Researcher: The target is a bacterial single-stranded DNA-binding protein.

Target sequence: MHTSTVKILGAKAVDFKPDDGSGRHYDHVQLFCQIPMDLSQGNSIGNGCETFNWQDSANIKSLRQFKQSDFPIEAQITFDMVTSGKGVKYVVVDVKLPQPSRTT

Starting nanobody: QVQLQESGGGLVQAGDSLRLSCTTSGSISRFYSMGWFRQAPGEEREFGASILRSGKTNYADSVKGRFTISRDNAKNTVYLQMNSLKAEDTAVYYCAAEFLPYSGPRGEYDYWGQGTQVTVSS

Predicted structure:
């Protein structure tokens, strides 16, 4: 497991069951996170974005304490790395949020 | 790597109950979801039940009210309690787990057990 400080740009609650007979249930917060770009090849500017899934969708409530002007917020995200097929995947295990701004 | 091992299958009569267990070699609290699937001879593998890391469950219509999925994080074990068994419940039952939603092509689970046979005679 690995814990990183990550800038959260935004979040979206996902809670639905596909109508396709698969029996799946998607129930998580989708975190939109800033990721540093590799600038070494001279063909990139700024930062990238990656999404991570933080189970379950009720976790969106902890983010509602932040105002729009508080974003991006820095959080401590603990990841687990797993291999599936040919790639490494990151699983969000824990998210520790900072204290929200007191200014209204 | 994660290994899944099913146990508890066997031969029972219609109306009986049976409890399947799936033990993992790693912490089950890391998986996005775990589930039970089944495959009768000559048929495609079908969804039975699933449980999310949060504890929320989902069931196929054919087993709702009769089957209950649960887990014990301390024992790294997921259970399938099967009550009021019917002949059509006869199948090989597979435990499956995934770390992420959409983690494989077409949403396939990342890890699968070897299967345990359940046979329900009438």
């Amino acid at each position: 497991m690995h814990t990183s400080t990550v800038k959260i740009l935004g979040a979206k609650a996902v809670d639905f069951k596909p109508d396709d007979g698969s029996g799946r249930h998607y129930d998580h917060v989708q975190l939109f996170c800033q990721i540093p770009m590799d600038l070494s090849q001279g063909n990139s500017i700024g930062n990238g974005c990656e999404t991570f899934n933080w189970q379950d969708s009720a976790n969106i409530k902890s983010l509602r304490q932040f105002k729009q002007s508080d974003f991006p917020i820095e959080a401590q995200i603990t990841f687990d790395m797993v291999t599936s097929g040919k790639g490494v995947k990151y699983v969000v295990v824990d998210v520790k949020l900072p204290q929200p701004s007191r200014t209204t | 790597q994660v290994q899944l091992q099913e146990s508890g299958g066997g031969l029972v009569q219609a109306g009986d109950s049976l409890r399947l267990s799936c033990t993992t070699s790693g912490s089950i609290s890391r998986f996005y979801s775990m589930g039970w699937f089944r495959q009768a001879p000559g048929e495609e593998r079908e969804f039975g039940a699933s449980i999310l890391r949060s504890g929320k469950t989902n069931y196929a219509d054919s087993v709702k009210g009769r089957f209950t999925i649960s887990r014990d994080n301390a024992k790294n074990t997921v259970y399938l309690q099967m009550n009021s068994l019917k002949a059509e419940d006869t199948a090989v039952y597979y435990c499956a787990a995934e770390f992420l939603p959409y983690s494989g092509p077409r949403g396939e689970y990342d890890y699968w057990g070897q299967g345990t046979q359940v046979t329900v005679s009438s």

Modeller: Every structure and outcome here is predicted, and none rests on measurement.

Researcher: Numbering sequentially along each chain, is binding tighter or looser after the binder changes Y32M in CDR1 and S54D in CDR2?

Modeller: Far looser, as predicted, so the starting design remains the incumbent, our best so far. Binder Tyr32 hydrogen-bonds to target His28 and the Asp27 backbone, while binder Ser54 rests against target Asp56. The mutant cannot be placed reliably. Methionine lacks the ring and hydroxyl, and aspartate may repel Asp56, but either change could be responsible.

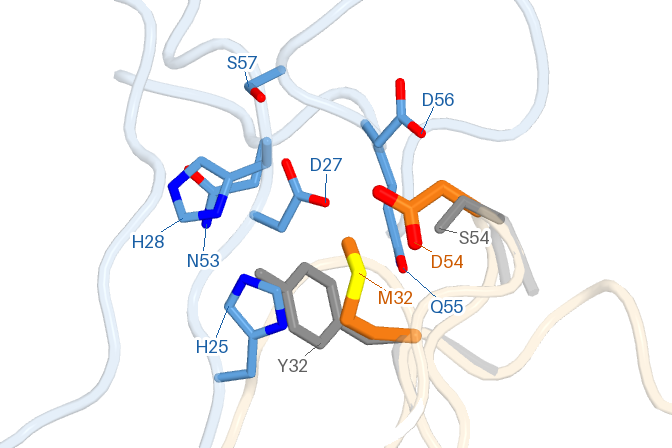
Y32M and S54D laid onto the earlier pose, with old side chains gray, new ones orange and target residues, including Asp27, His28 and Asp56, blue. Here and below, any dashes link polar atoms that lie close in one sampled model; only those that persist from model to model count as bonds in the text.

Researcher: Is complex formation favoured or disfavoured by F99Y with R106P, both in CDR3?

Modeller: Favoured, the predictions say, and both carry forward. Either ring at binder position 99 lies against target Val82. Arg106 has no stable partner, whereas proline meets target Asp20 and Ser22 and may stiffen the loop. Neither change is tested alone.

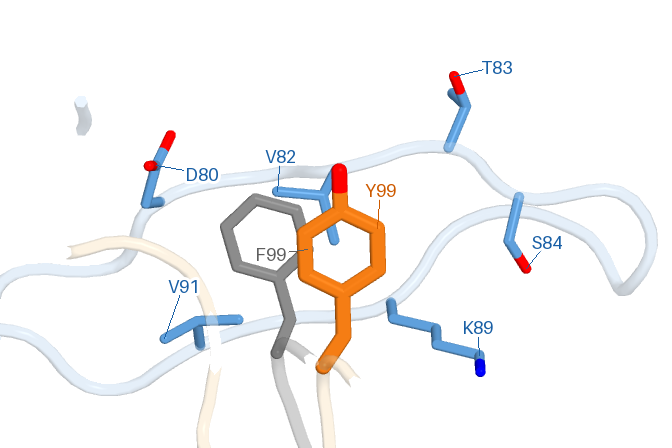
F99Y with target Val82, Ser84 and Val91.

Researcher: Does K56H in CDR2 cost us anything in binding?

Modeller: Yes, predicted binding drops. Binder Lys56 lies along target His25 and forms a salt bridge with Asp27. Histidine hydrogen-bonds to target Asp27 and Asp56 but loses the bridge. This acidic patch probably prefers a full positive charge to a mostly neutral ring.

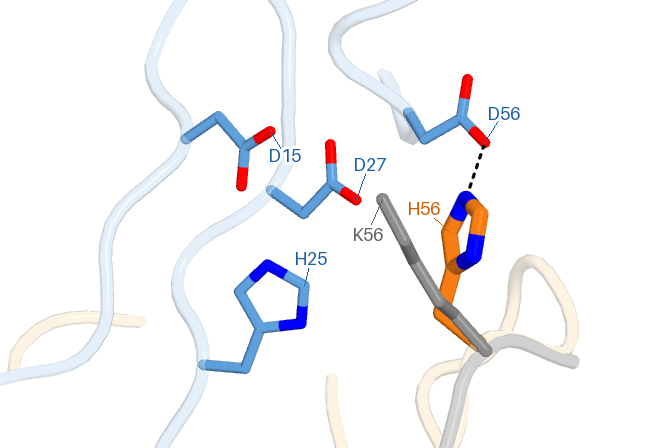
K56H with target His25, Asp27 and Asp56.

Researcher: Would E108T in CDR3 be a step backward?

Modeller: No, a predicted step forward, and it joins the incumbent. Binder Glu108 bonds through its backbone to target Arg24, while threonine only grazes Arg24, Lys86 and Lys89. The binder repositions, bringing its Tyr32 against target Asp27. Threonine's own contacts do not explain the gain.

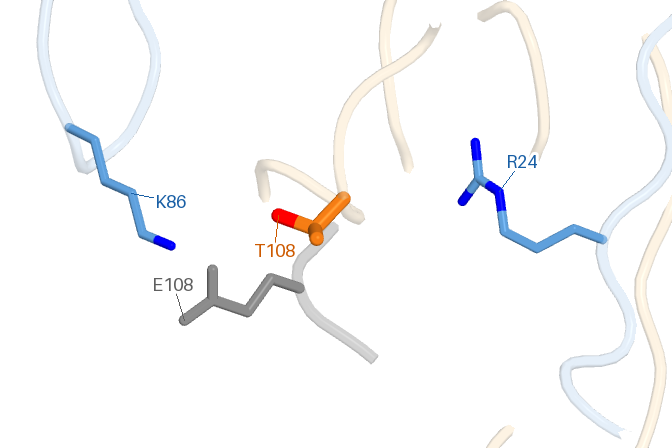
E108T with target Arg24 and Lys86, the old binder laid onto the new pose.

Researcher: Tighter or looser after Y102W in CDR3?

Modeller: Much looser in the model. The incumbent's Tyr102 nestles among target Phe52, Phe79, Tyr90 and Val91, pairing its backbone with those of Asn53 and Tyr90. Tryptophan lies against target Tyr26 instead, suggesting that its double ring fits that hydrophobic pocket poorly.

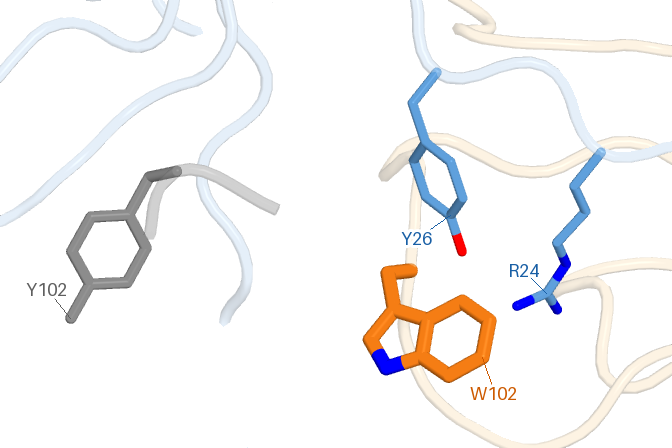
Y102W with target Arg24 and Tyr26, the old binder laid onto the new pose.

Researcher: Do L100I and S103G in CDR3 favour or disfavour the complex?

Modeller: They are predicted to disfavour it. Binder Leu100 fits against target His28, Asn53 and Gln55, and binder Ser103 hydrogen-bonds to target Glu50 and the Thr51 backbone. Both sets of contacts vanish as the binder moves, leaving isoleucine against target Lys89. Branching nearer the backbone or losing the serine hydroxyl could be the cause.

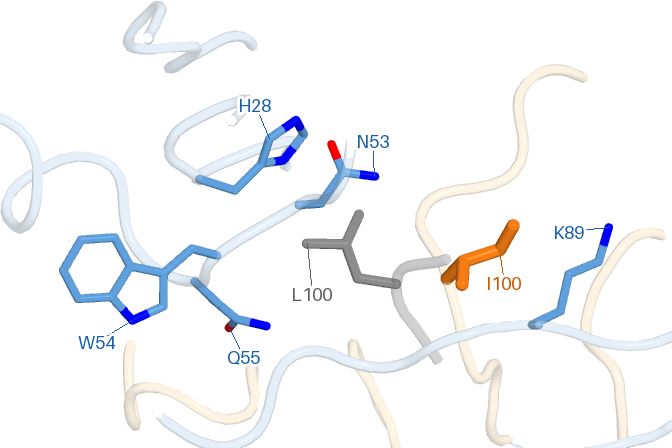
L100I with target His28, Asn53, Gln55 and Lys89.

Researcher: Is there a binding cost to N58T in CDR2 with G107D in CDR3?

Modeller: No, computed binding improves, and both are kept. Binder Thr58 hydrogen-bonds to target Lys17, where asparagine bonds to the Gly23 backbone. Binder Asp107 trades glycine's backbone bond to target Arg24 for a salt bridge with Lys86. Nearby, binder Asp110 gains bonds to target Ser84 and Gly85. Better pairing with either lysine may contribute.

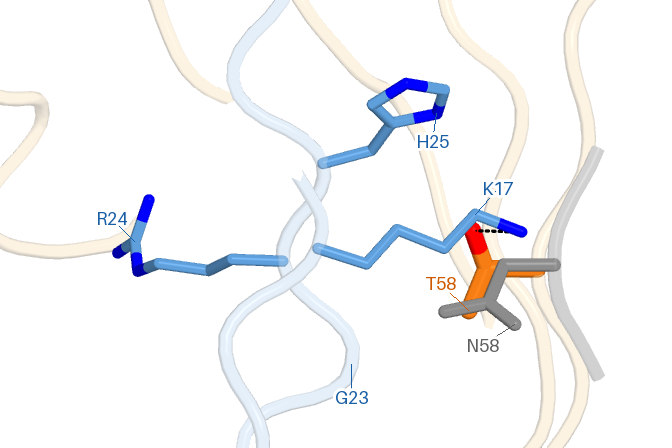
N58T with target Lys17 and Gly23.

Researcher: Would L100F with S103K set this binder back?

Modeller: Yes, modelled binding worsens. The pose changes, and phenylalanine sits against target Lys89, away from leucine's site. The new lysine loses serine's bonds to target Glu50 and Thr51 and forms no salt bridge with that glutamate. Either replacement may be too bulky.

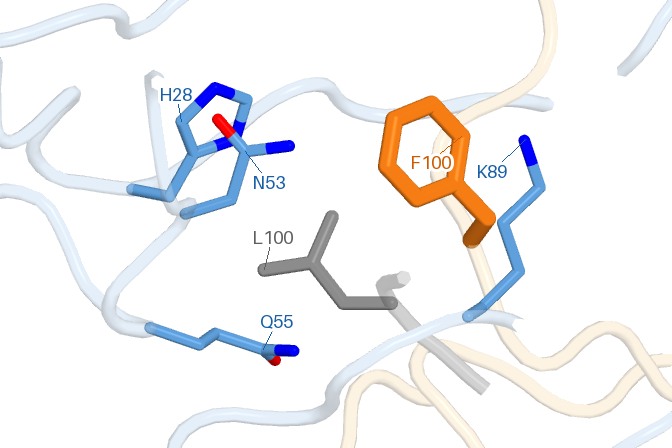
L100F with target His28, Asn53, Gln55 and Lys89.

Researcher: Tighter or looser after F31S and Y32T in CDR1, together with Y102L?

Modeller: Far looser, by prediction. Binder position 31 only skims target Gln55 either way. Thr32 loses tyrosine's bonds to target His25, Asp27 and Gln55. Binder Leu102 keeps the pocket and backbone pairing but misses target Val91. Losses at both tyrosine sites may add up.

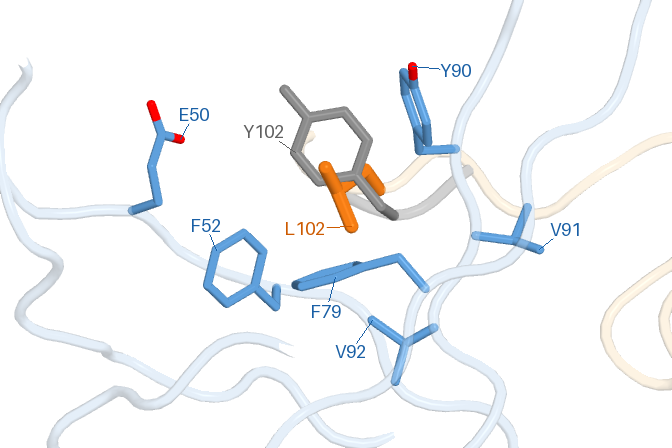
Y102L with target Phe52, Phe79, Tyr90 and Val91.

Researcher: Is the complex favoured or disfavoured by R53S in CDR2 with Y99F and Y111D in CDR3?

Modeller: Favoured in the predictions, making this mutant the incumbent. Binder Ser53 keeps a hydrogen bond to target Gln55 with a smaller side chain. Phe99 adds target Ser84 to its contacts with Val82 and Val91. Binder Asp111 exchanges tyrosine's bonds to target Thr83 for one to the Gly85 backbone, and binder Gln1 now pairs with the Thr83 backbone. The credit belongs to the set.

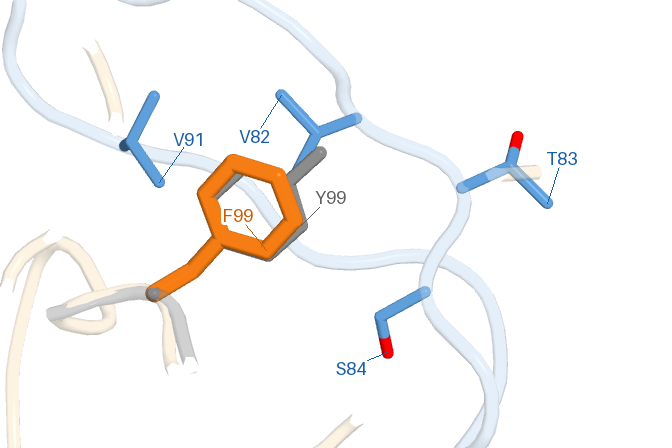
Y99F with target Val82, Ser84 and Val91.

Researcher: Does T57S in CDR2, with L100V and Y102K, cost us anything?

Modeller: Yes, a great deal of predicted binding. Binder position 57 hardly reaches target Lys17 either way. As the binder shifts, Val100 loses leucine's packing and Lys102 leaves the pocket, its backbone bonding to target Arg24 and Tyr26. The CDR3 changes seem the likelier causes.

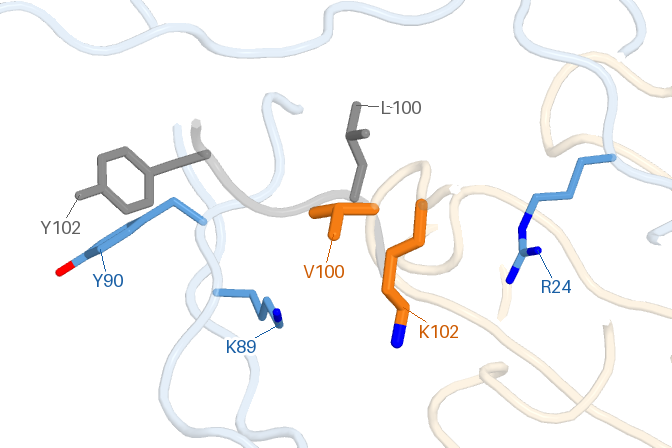
Y102K and L100V with target Arg24, Lys89 and Tyr90, the old binder laid onto the new pose.

Researcher: Would Y102L alone be a step backward?

Modeller: Yes, binding is expected to weaken. Leucine still touches target Phe52, Phe79 and Tyr90, but loses Val91 and the backbone bond with Tyr90. Binder Asp107 also loses its bridge to target Lys86. A smaller hydrophobic side chain apparently fills the pocket only partly.

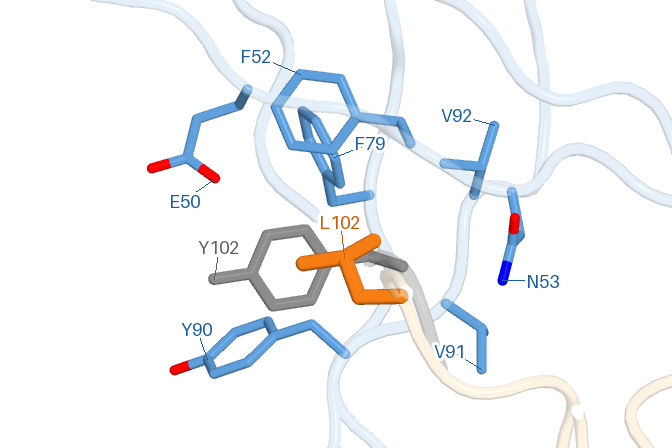
Y102L with target Phe52, Asn53, Phe79, Tyr90 and Val91.

Researcher: Tighter or looser after E98L, G104Y and T108S, all in CDR3?

Modeller: Much looser, as computed. Leucine removes binder Glu98's salt bridge with target Arg24. Tyrosine reaches target Phe16 but gives up binder Gly104's backbone bond to target Asn53, and Ser108 loses threonine's bonds to target Lys86. Each change forfeits a polar link, so all may share the blame.

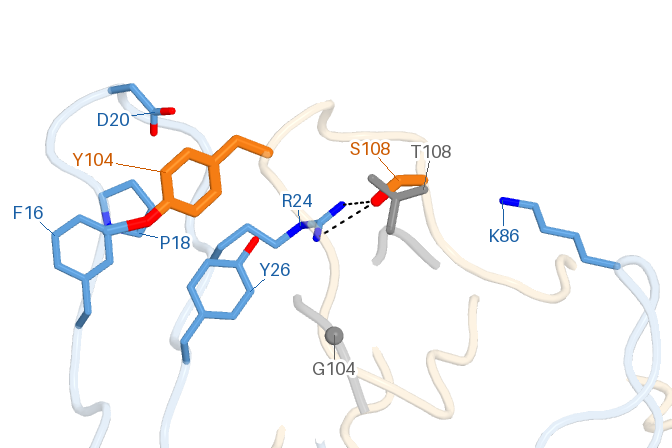
G104Y and T108S with target Phe16, Arg24 and Lys86, the old binder laid onto the new pose.

Researcher: Is complex formation favoured or disfavoured by Y102K by itself?

Modeller: Strongly disfavoured in the model. The binder shifts, and its lysine ends up outside the pocket, near the like charges of target Lys86 and Lys89. Burying a charge among aromatic rings is costly, which probably explains why lysine fares worse than leucine.

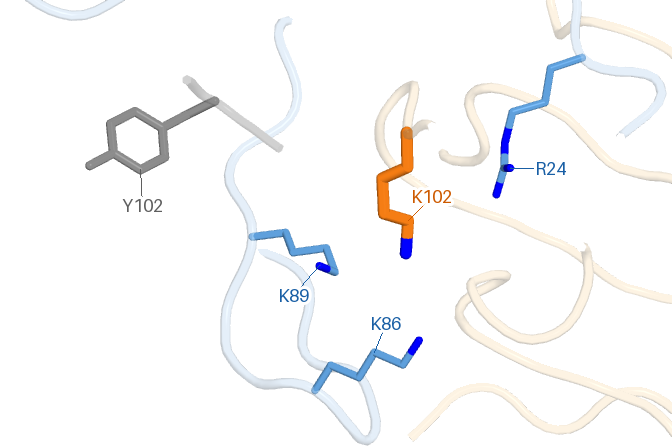
Y102K with target Arg24, Lys86 and Lys89, the old binder laid onto the new pose.

Researcher: Does L100Y cost any binding?

Modeller: Yes, the predicted loss is large. Tyrosine keeps leucine's packing partners and even adds hydrogen bonds to target His28 and the Asp27 backbone, so local contacts do not explain it. Elsewhere, binder Arg30 loses target Asp80 and Val93, and binder Phe31 its bond to target Gln55. Perhaps the larger ring disturbs CDR1.

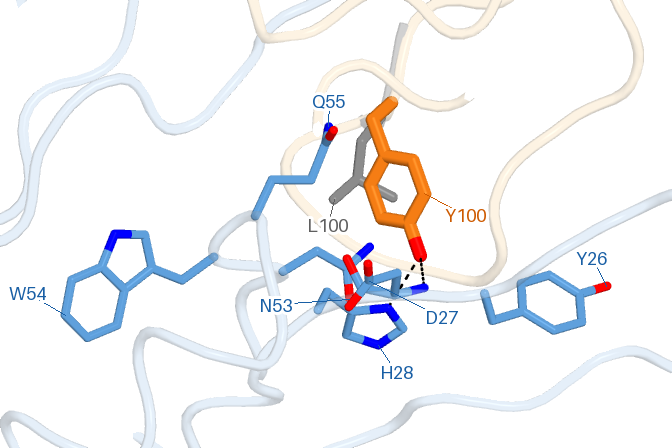
L100Y with target Asp27, His28, Asn53 and Gln55.

Researcher: Would F99K with Y102L take us backward?

Modeller: Yes, modelled binding worsens sharply. Binder Lys99 keeps target Val82 and gains a backbone bond to Lys89, but loses Ser84 and Val91. Binder Leu102 also misses Val91. Since Y102L alone does less harm, lysine probably adds a penalty by replacing a ring on a largely nonpolar surface.

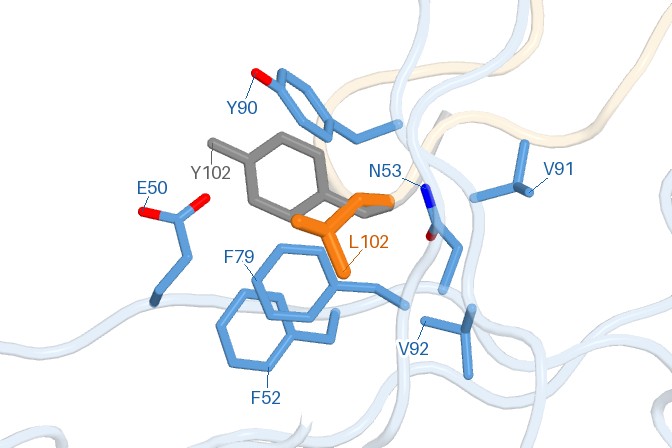
Y102L with target Phe52, Phe79, Tyr90 and Val91.

Researcher: Tighter or looser after Y32D, L52Q and G104S, one in each CDR?

Modeller: Far looser by prediction, with no dependable placement of the mutant. In the incumbent, Tyr32 lies among target Tyr26, Asp27, His28 and Gln55, Leu52 covers target His25 and Asp27, and Gly104 bonds to target Asn53. Swapping a ring for an acid beside Asp27 looks unfavourable, though the changes cannot be separated.

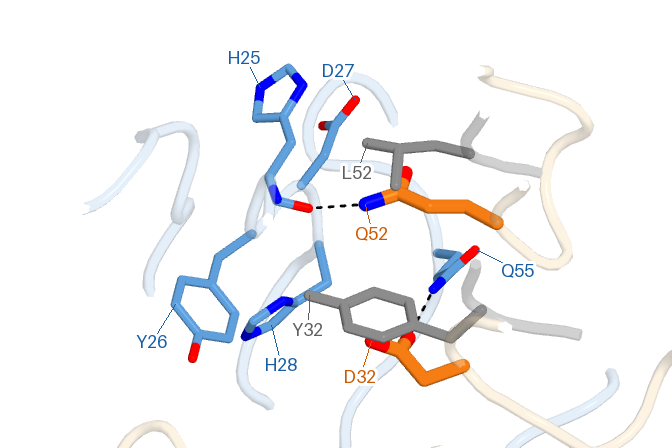
Y32D and L52Q with target His25, Asp27 and His28.

Researcher: Do F31P and L52Y favour or disfavour the complex?

Modeller: They disfavour it, the model suggests. Binder Pro31 retains the backbone bond to target Gln55. Tyr52 gains target Arg24 and a bond to the His25 backbone but leaves Asp27. In CDR1, Ile28 and Ser29 now meet target Asp80, while binder Arg30 loses its salt bridge there. The new contacts apparently fail to compensate.

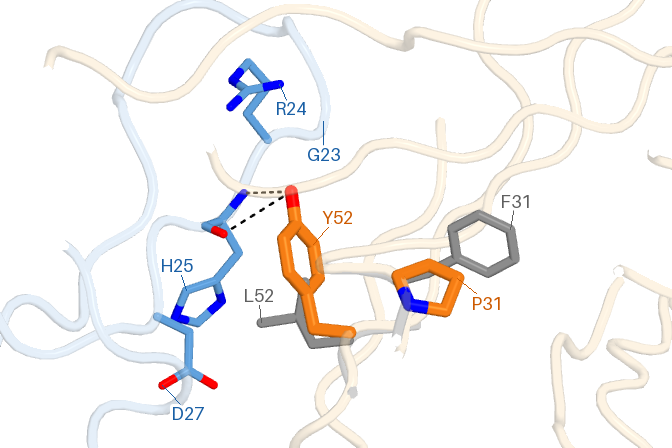
L52Y and F31P with target Arg24, His25 and Asp27.

Researcher: Do L52K and D111T cost us anything?

Modeller: No, predicted binding holds about level, and the incumbent stays. Binder Lys52 loses contact with target Asp27 but bonds to the His25 backbone. Binder Thr111 keeps the bond to target Gly85 while losing contact with Ser84. Both changes may be tolerated, or their effects may cancel.

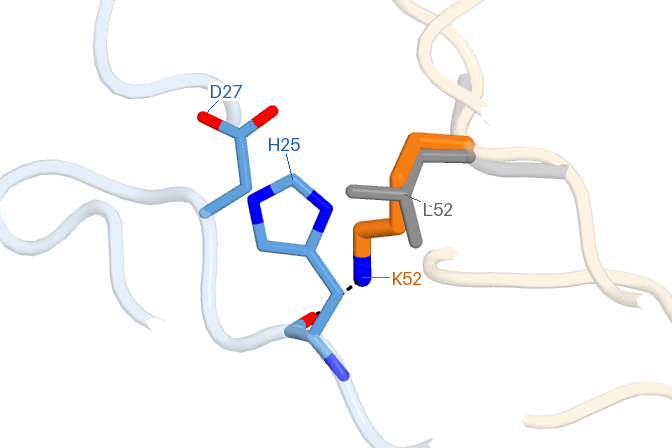
L52K with target His25 and Asp27.

Researcher: Which design comes out best overall?

Modeller: The one carrying R53S, N58T, R106P, G107D, E108T and Y111D, with position 99 back at phenylalanine. It is predicted to bind far better than the starting nanobody, through a confidently modelled interface.

Final sequence: QVQLQESGGGLVQAGDSLRLSCTTSGSISRFYSMGWFRQAPGEEREFGASILSSGKTTYADSVKGRFTISRDNAKNTVYLQMNSLKAEDTAVYYCAAEFLPYSGPPDTYDDWGQGTQVTVSS

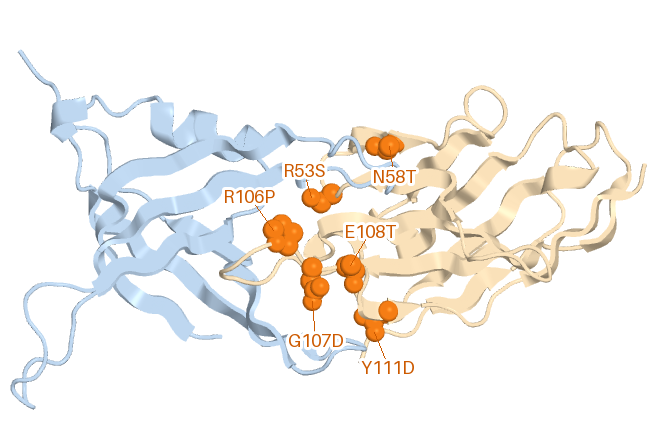
The whole final complex, with the target pale blue, the binder pale orange and side chains that differ from the start as orange spheres.

Researcher: What does this target want from a binder?

Modeller: The predictions favour a closely fitted CDR3. Binder Tyr102 fills the pocket of target Phe52, Phe79, Tyr90 and Val91, and binder Leu100 fits against target His28, Asn53 and Gln55. In CDR2, Lys56 supplies a positive charge for target Asp15 and Asp27. Single changes support all three choices.

With less certainty, because the changes come in groups, they favour rings at binder positions 32 and 99, small residues at 103 and 104, and acids at 98 and 107 facing target Arg24 and Lys86. Short polar side chains appear to suit binder positions 53, 58, 108 and 111.

They argue against lysine, tryptophan or leucine at binder position 102, a bulky ring at 100, and histidine in place of Lys56. Extra hydrogen bonds at one position are a poor guide to predicted binding when contacts elsewhere are lost.